# A minibinder against an Archaeoglobales phage head-tail adaptor

A tyrosine on one of the strands of this phage head-tail adaptor from Archaeoglobales marked the site, which also took in the N-terminal helix, neighboring strands and a helix of acidic and aromatic residues. All structures and binding effects described here came from computation, not from experiment.

Target sequence: MSFEHILEKRGYPVQIIKIQEVNNNGIIQRTESDPIQTKAIVQSLSKEELTYWRDLGYAKVQLKAYFRPDESIDVGDMVEIDGKRYHIKTFENHTAVGINGYKVAILGEEHDG

Starting binder, 70 residues: MTKSLKEKLKLLKKHWKKIREYLKQFPEFAPFVTEANLDNIDIDDDYLQARIPRGPGLPYFYNLFIPLSD

The predicted pose of the binder on its target:
């Protein structure tokens, strides 16, 4: 059994909104994709984790979300959870043991300050 | 949201056969999935999550997920 099996049973429904920049007459504009329905394990960050990310300059991080290892996510994309949108501030691939692989995204508010 | 150590221990014992079988594939993680380390374990009937140190001086963890329900 694998991490995807856990997502199947306990994954929370979330939406991924991909963000891309489009040059429009010399003005760079952000555009949003249609929402991508998926599942994630969503957790609050611990005090130790908040301190770690804050020390790296991520002042407004709130949550972490664990996705299947092949989920298409990038820094700057958004994750919508229960109607509230979070930005993916960073993420890591944890694929060291294959069947227990996942992506973990650190989520925060749009504005750091 | 946070289970007591007593509640975690009950769940660890309830699912111990499945946890031990899973850890045979990952012997390097077995020392971290014990009752001595319950502060770093979240568990319910569906899965266990253990925070595993990534190395000296590293301030965040690798997370091991063990599925417990079919």
């Amino acid at each position: 059994m694998s991490f995807e099996h856990i997502l199947e049973k306990r994954g929370y429904p979330v939406q991924i909104i991909k963000i891309q920049e489009v040059n429009n007459n010399g003005i760079i504009q952000r555009t949003e994709s249609d929402p991508i329905q998926t599942k994630a394990i969503v957790q609050s960050l611990s005090k130790e984790e908040l301190t770690y990310w804050r020390d790296l300059g991520y002042a407004k991080v709130q949550l972490k979300a664990y996705f299947r290892p092949d989920e298409s996510i990038d820094v700057g994309d958004m994750v919508e959870i229960d109607g509230k949108r979070y930005h993916i501030k960073t993420f890591e691939n944890h694929t060291a043991v294959g069947i227990n692989g996942y992506k973990v995204a650190i989520l925060g508010e749009e504005h750091d300050g | 949201m946070t289970k007591s150590l007593k509640e975690k221990l009950k769940l660890l014992k309830k699912h111990w056969k499945k946890i031990r079988e899973y850890l045979k594939q990952f012997p390097e993680f077995a020392p971290f999935v014990t009752e001595a380390n319950l502060d770093n374990i979240d568990i319910d009937d569906d899965y266990l999550q253990a925070r595993i140190p990534r190395g000296p001086g590293l301030p965040y963890f690798y997370n091991l997920f063990i599925p417990l329900s079919d």

That tyrosine, target Tyr66, met binder Gln49, Asn63 and Phe65. Salt bridges joined binder Asp44 and Asp46 to target Arg10, and binder Arg54 to target Glu92. Each trial made two edits to the parent sequence, meaning the best binder up to that point, and was compared with it.

## The central strand and its flanks

Trial 1 changed Leu58 to Gln and Asn63 to Ser, and was computed to be strongly favorable. Binder loop position 58 had no lasting contact in either form. On the binder's third strand, Ser63 did what asparagine had done, resting against target Tyr66, hydrogen bonding to it and keeping a backbone hydrogen bond with target Tyr102. The contacts did not explain the gain. Both edits entered the parent sequence.

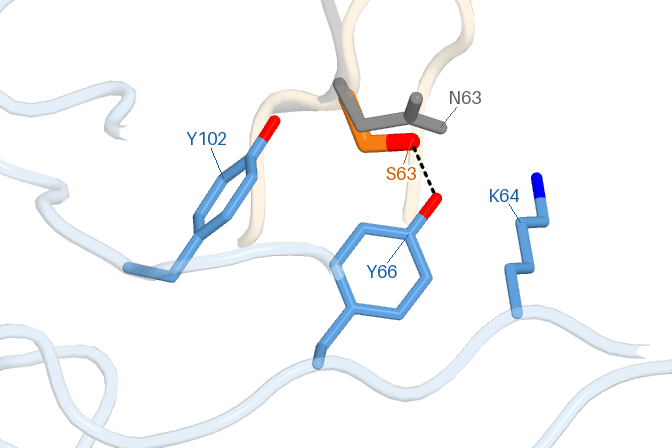
Asn63 to Ser, with the old side chain gray, the new one orange, and target Lys64, Tyr66 and Tyr102 blue. Dashes in these pictures mark polar contacts in a single prediction; only those that persist from model to model count as bonds in the text.

In trial 2, Phe29 to Tyr with Ser63 to Pro was computed to be strongly unfavorable. Position 29, in the binder's second helix, lost target Val97, as did binder Tyr62. Pro63 lay against target Tyr66 and Tyr102 and kept the backbone bond, but its ring had no donor for the hydrogen bond to Tyr66. Proline also tends to strain strands, which may have added to the cost.

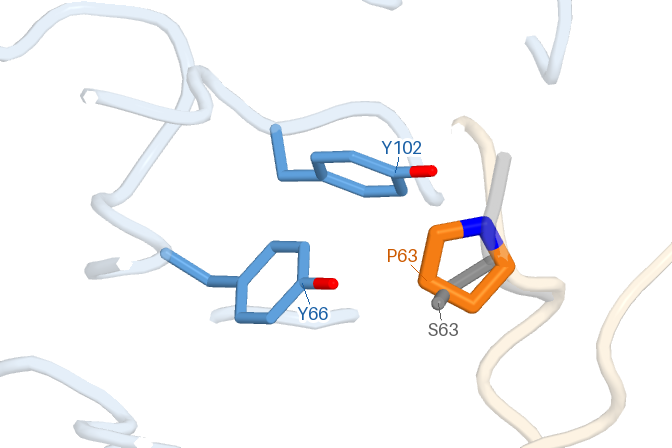
Ser63 to Pro beside target Tyr66 and Tyr102.

Trial 3 paired Tyr22 to Phe with Arg54 to Glu, for a computed effect that was highly unfavorable. Position 22, in the binder's first helix, gave up faint contact with target Met1 and Asn100. Binder loop position 54 lost its salt bridge to target Glu92 and its hydrogen bond to target His94, plausibly because an attracting charge had become a repelling one.

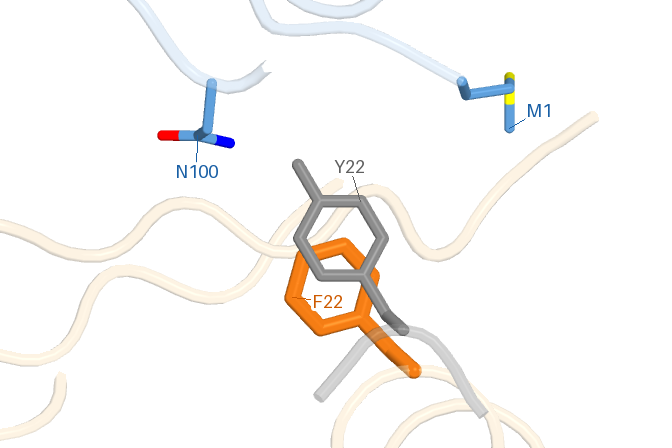
Tyr22 to Phe with target Met1 and Asn100.

Gln25 to Asn and Phe65 to Ile, in trial 4, were computed to be strongly unfavorable. The variant could not be placed reliably on the target. In the parent sequence, Gln25 had no stable partner, whereas Phe65 sat among target Phe3, Ile6, Tyr66 and Tyr102. The smaller, branched isoleucine may have filled that largely aromatic patch poorly.

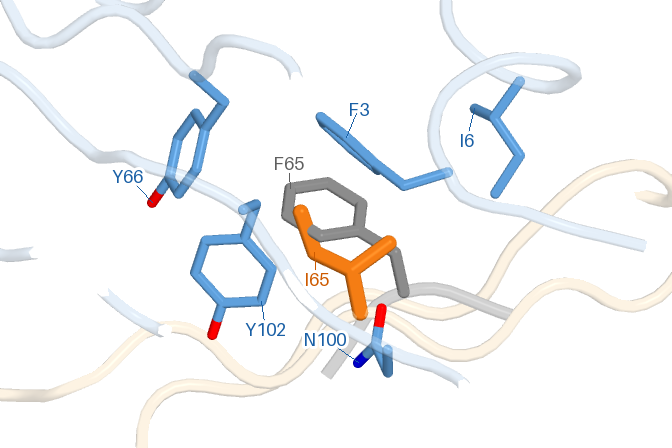
Phe65 to Ile with target Phe3, Ile6, Tyr66, Asn100 and Tyr102.

## The target's N-terminal helix

Trial 5 brought Phe29 to Asn and Pro67 to Gly, a combination computed to be unfavorable. Binder Asn29 traded nonpolar contact with target Val97 for a hydrogen bond to the backbone of target Gly98. Binder Gly67 only grazed target Met1 and Ile6, where proline had rested, and binder Phe65 and Ser69 lost target Ile6 and His5 respectively. A flexible glycine may have loosened this end of the third strand.

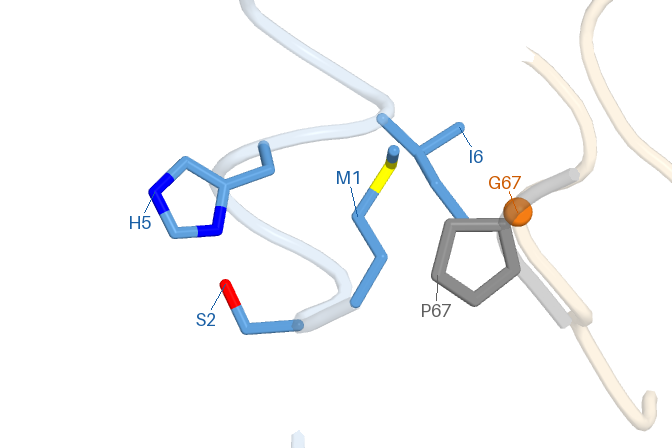
Pro67 to Gly near target Met1, Ser2, His5 and Ile6.

For trial 6, Tyr47 to Lys and Arg54 to Leu, the outcome was computed to be very unfavorable. No trustworthy arrangement of the complex emerged, leaving only the old contacts as a guide. Tyr47, on the binder's second strand, had leaned on target Ile6 and Arg10. Lysine would put a like charge near that arginine, while leucine could not form a salt bridge with target Glu92.

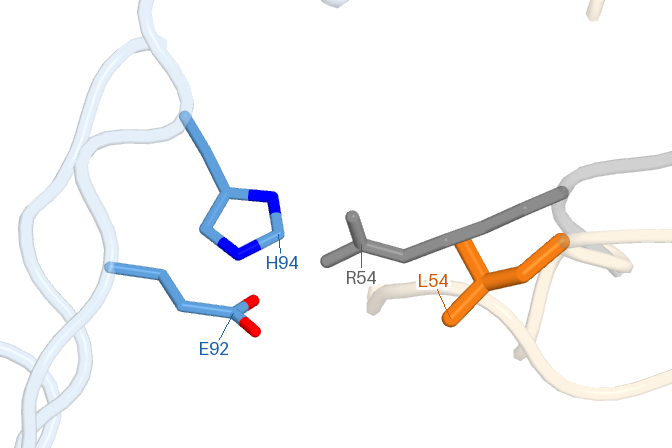
Arg54 to Leu, overlaid on the parent sequence's pose, with target Glu92 and His94.

Trial 7 changed Asp44 to Glu and Pro67 to Trp, and was computed to be unfavorable. Despite keeping its charge, binder Glu44 lost the salt bridge to target Arg10. Binder Trp67 reached beyond target Met1 and Ile6 to His5, Lys9 and Arg10, but the binder's tail lost backbone hydrogen bonds to target His5 and Lys9. The broader coverage apparently did not repay those losses.

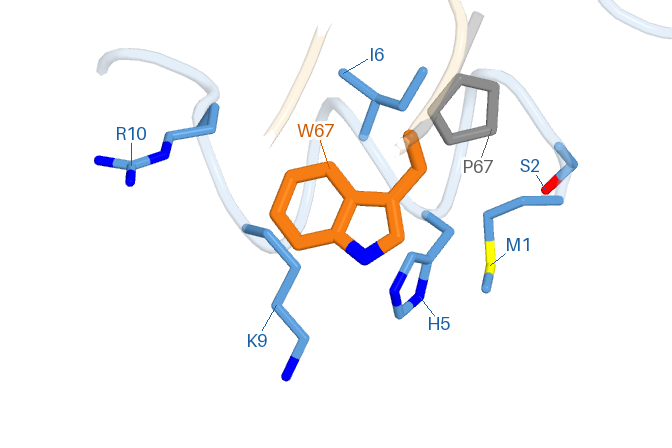
Pro67 to Trp alongside target Met1, His5, Ile6, Lys9 and Arg10.

## Around target Glu92 and His94

Arg20 to Lys with Arg54 to Leu, trial 8, was computed to be unfavorable. Binder helix position 20 made no persistent contact before or after, and Leu54 let go of target Glu92 and His94. Losing those polar links was the likelier cause, although an effect of Lys20 within the binder could not be excluded.

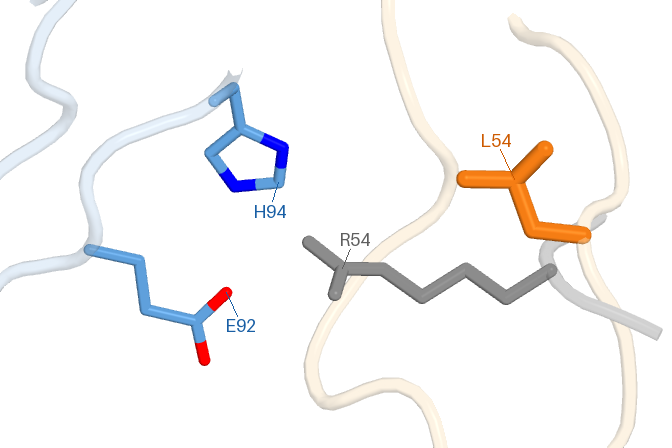
Arg54 to Leu with target Glu92 and His94.

Trial 9 combined Arg54 to Tyr and Tyr62 to Lys, also computed to be unfavorable. Binder Tyr54 touched and hydrogen bonded to target Glu92 and His94, but offered no opposing charge. On the binder's third strand, Tyr62 had rested against target His94 and Val97, whereas Lys62 merely brushed His94 and Tyr102. The missing charge, the missing ring or both could have been responsible.

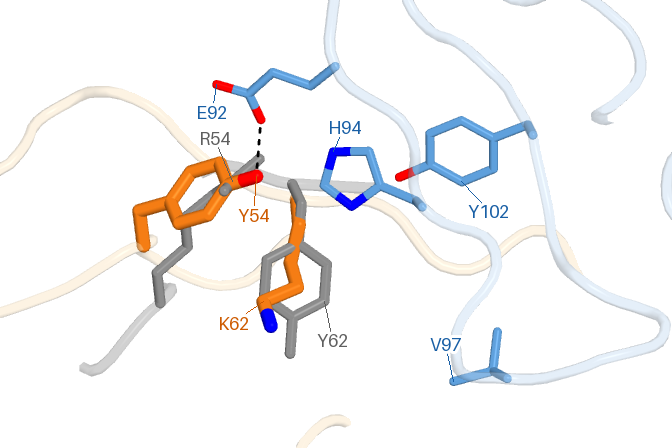
Tyr62 to Lys and Arg54 to Tyr with target Glu92, His94, Val97 and Tyr102.

## The aromatic surfaces

In trial 10, Tyr22 to Phe and Tyr60 to Pro were computed to be strongly favorable. Binder Phe22 settled against target Asn100, which tyrosine had only skimmed. Binder Pro60 kept the contact with target Tyr52 and added Glu48 and Glu49 on the same helix. Proline may have held its loop in a shape suited to that helix, but neither edit was tested alone. Both were carried into the parent sequence.

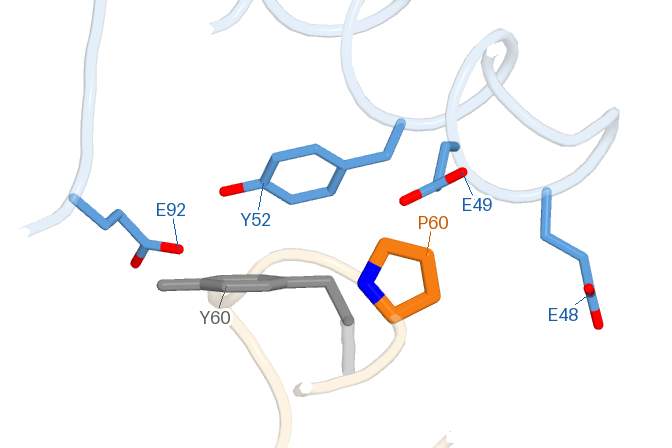
Tyr60 to Pro with target Glu48, Glu49, Tyr52 and Glu92.

Trial 11 took Pro59 to Val and Phe65 to Trp, with a result computed to be highly unfavorable. Binder Val59 retained target Tyr52 but lost Trp53 and Glu92, and neighboring Pro60 lost target Glu48. Binder Trp65 kept the old partners and added target Ile41 and a backbone hydrogen bond to target Asn100. A slacker loop or crowding by the larger ring may have outweighed these additions.

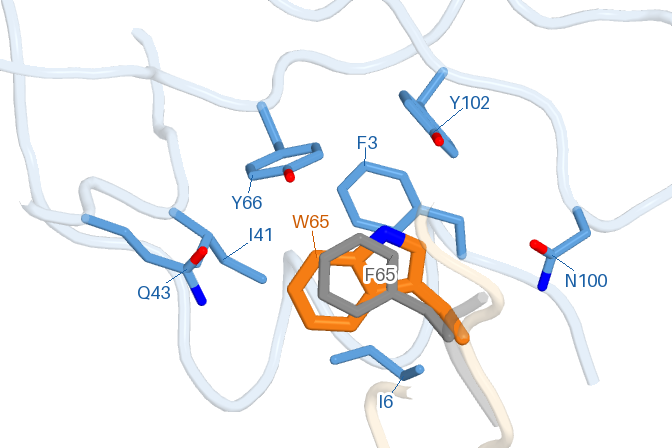
Phe65 to Trp among target Phe3, Ile6, Ile41, Tyr66, Asn100 and Tyr102.

## The polar contacts

Asp44 to Arg and Arg54 to Glu made up trial 12, which was computed to be strongly unfavorable. The binder's position was too uncertain to assign new contacts. Each edit reversed the binder's half of a salt bridge, so repulsion from target Arg10 and Glu92 was a reasonable inference.

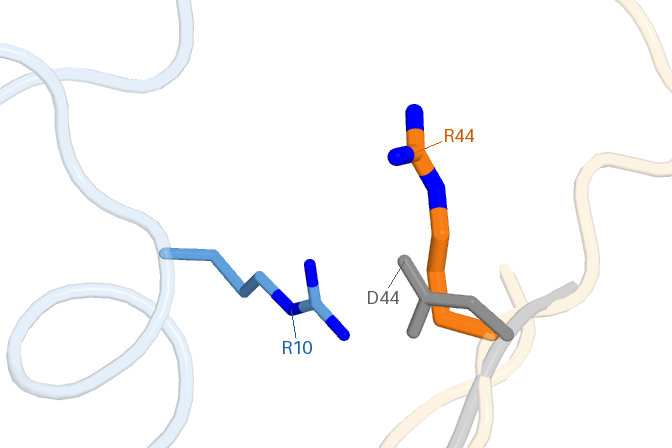
Asp44 to Arg with target Arg10.

Trial 13, Gln49 to Ser with Arg54 to Thr, was computed to be very unfavorable, and again gave no dependable placement. Gln49, on the binder's second strand, had hydrogen bonded to target Gln43, and binder Arg54 had paired with target Glu92. The replacements were polar but probably too short to reach those partners, and threonine lacked the charge.

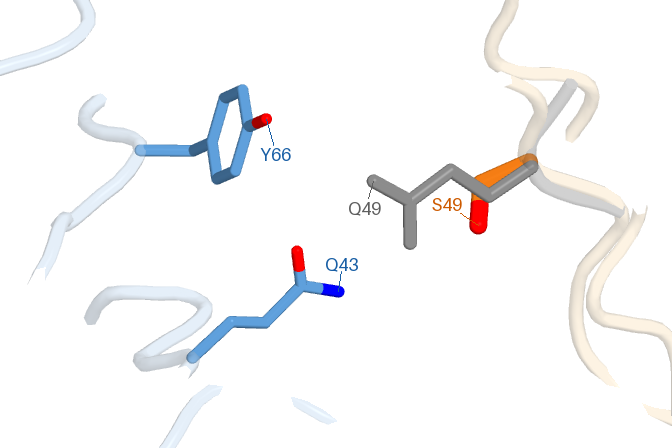
Gln49 to Ser, overlaid on the parent sequence's pose, with target Gln43 and Tyr66.

## Around target Tyr102

Trial 14 changed Tyr62 to Val and Leu68 to Trp, and the pair was computed to be unfavorable. Binder Val62 still met target His94 but no longer reached Tyr102. In the binder's tail, Trp68 made only glancing contact with target Met1, as leucine had, so its bulk seemed to offer little in return.

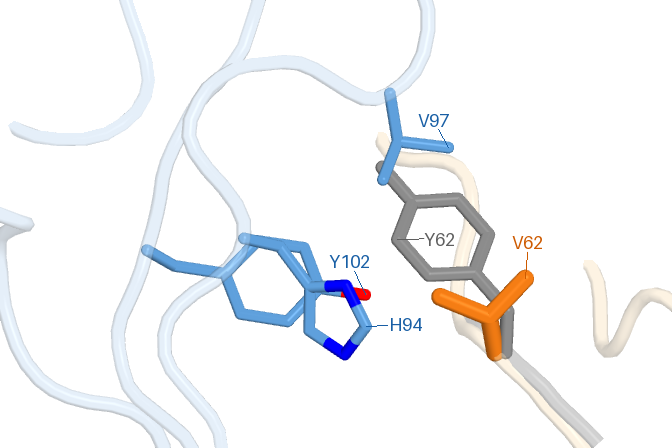
Tyr62 to Val near target His94, Val97 and Tyr102.

Tyr47 to Phe and Ser63 to Thr, in trial 15, were computed to be unfavorable. Both kept their target partners: Ile6 and Arg10 for position 47, Tyr66 and Tyr102 for position 63. Binder Tyr62 lost target Tyr102, while binder Phe65 gained target Ile41 and binder Ser69 gained target Lys9. These mixed shifts gave no clear explanation.

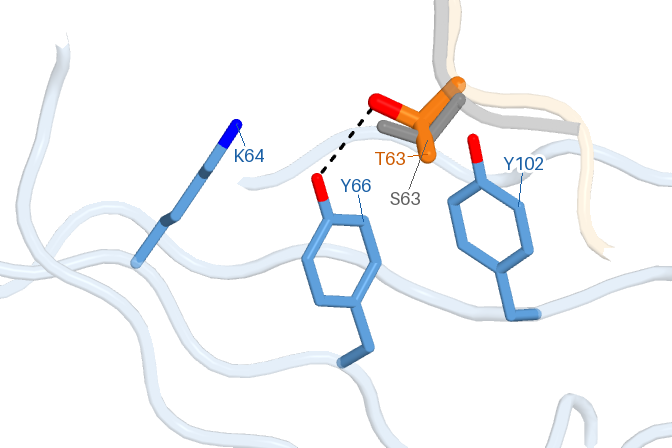
Ser63 to Thr beside target Lys64, Tyr66 and Tyr102.

Trial 16 joined Pro60 to Tyr with Tyr62 to Asp, and was computed to be strongly unfavorable. Binder Tyr60 lay against target Tyr52 and Trp53 but gave up Glu48 and Glu49. Binder Asp62 gained a hydrogen bond to target His94 and lost Tyr102. The new bond apparently could not offset the altered loop and the missing ring.

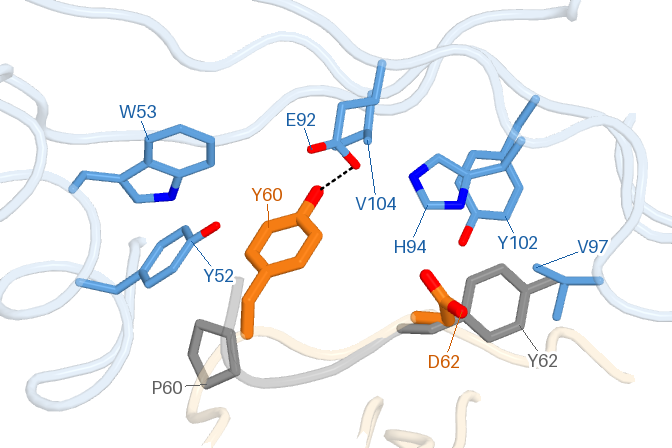
Pro60 to Tyr and Tyr62 to Asp with target Tyr52, Trp53, Glu92, His94 and Tyr102.

## The whole interface

The best design came from trial 10 and carried Tyr22 to Phe, Leu58 to Gln, Tyr60 to Pro and Asn63 to Ser. Together these were computed to be strongly favorable relative to the start, and the interface was predicted with confidence.

Final binder: MTKSLKEKLKLLKKHWKKIREFLKQFPEFAPFVTEANLDNIDIDDDYLQARIPRGPGQPPFYSLFIPLSD

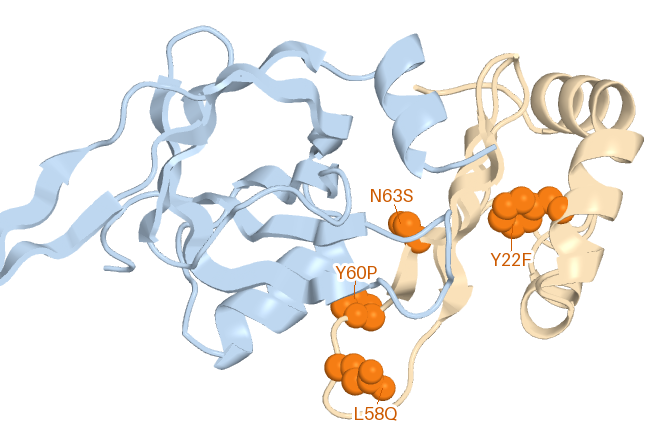
The final complex, with the target pale blue, the binder pale orange and side chains that differ from the start as orange spheres.

Because edits came in pairs, preferences at single positions remained inferences. At the center, the predictions favored a binder strand with tyrosine at 62 against target His94 and Tyr102, a small hydrogen-bonding serine at 63 against target Tyr66, and phenylalanine at 65 among target Phe3, Ile6, Tyr66 and Tyr102. They favored prolines at binder 59 and 60 along the target's Tyr52 helix, proline at 67 by the target's N-terminus, and phenylalanines at 22 and 29 by target Asn100 and Val97.

Around that core, the preferred designs kept arginine at binder 54 for target Glu92, aspartates at 44 and 46 (the latter never varied) and tyrosine at 47 for target Arg10, and glutamine at 49 for target Gln43. The predictions went against every variant that replaced binder Arg54, Tyr62 or Phe65, and against those that reversed salt-bridge charges, put proline at 63, or sought more contact through tryptophan.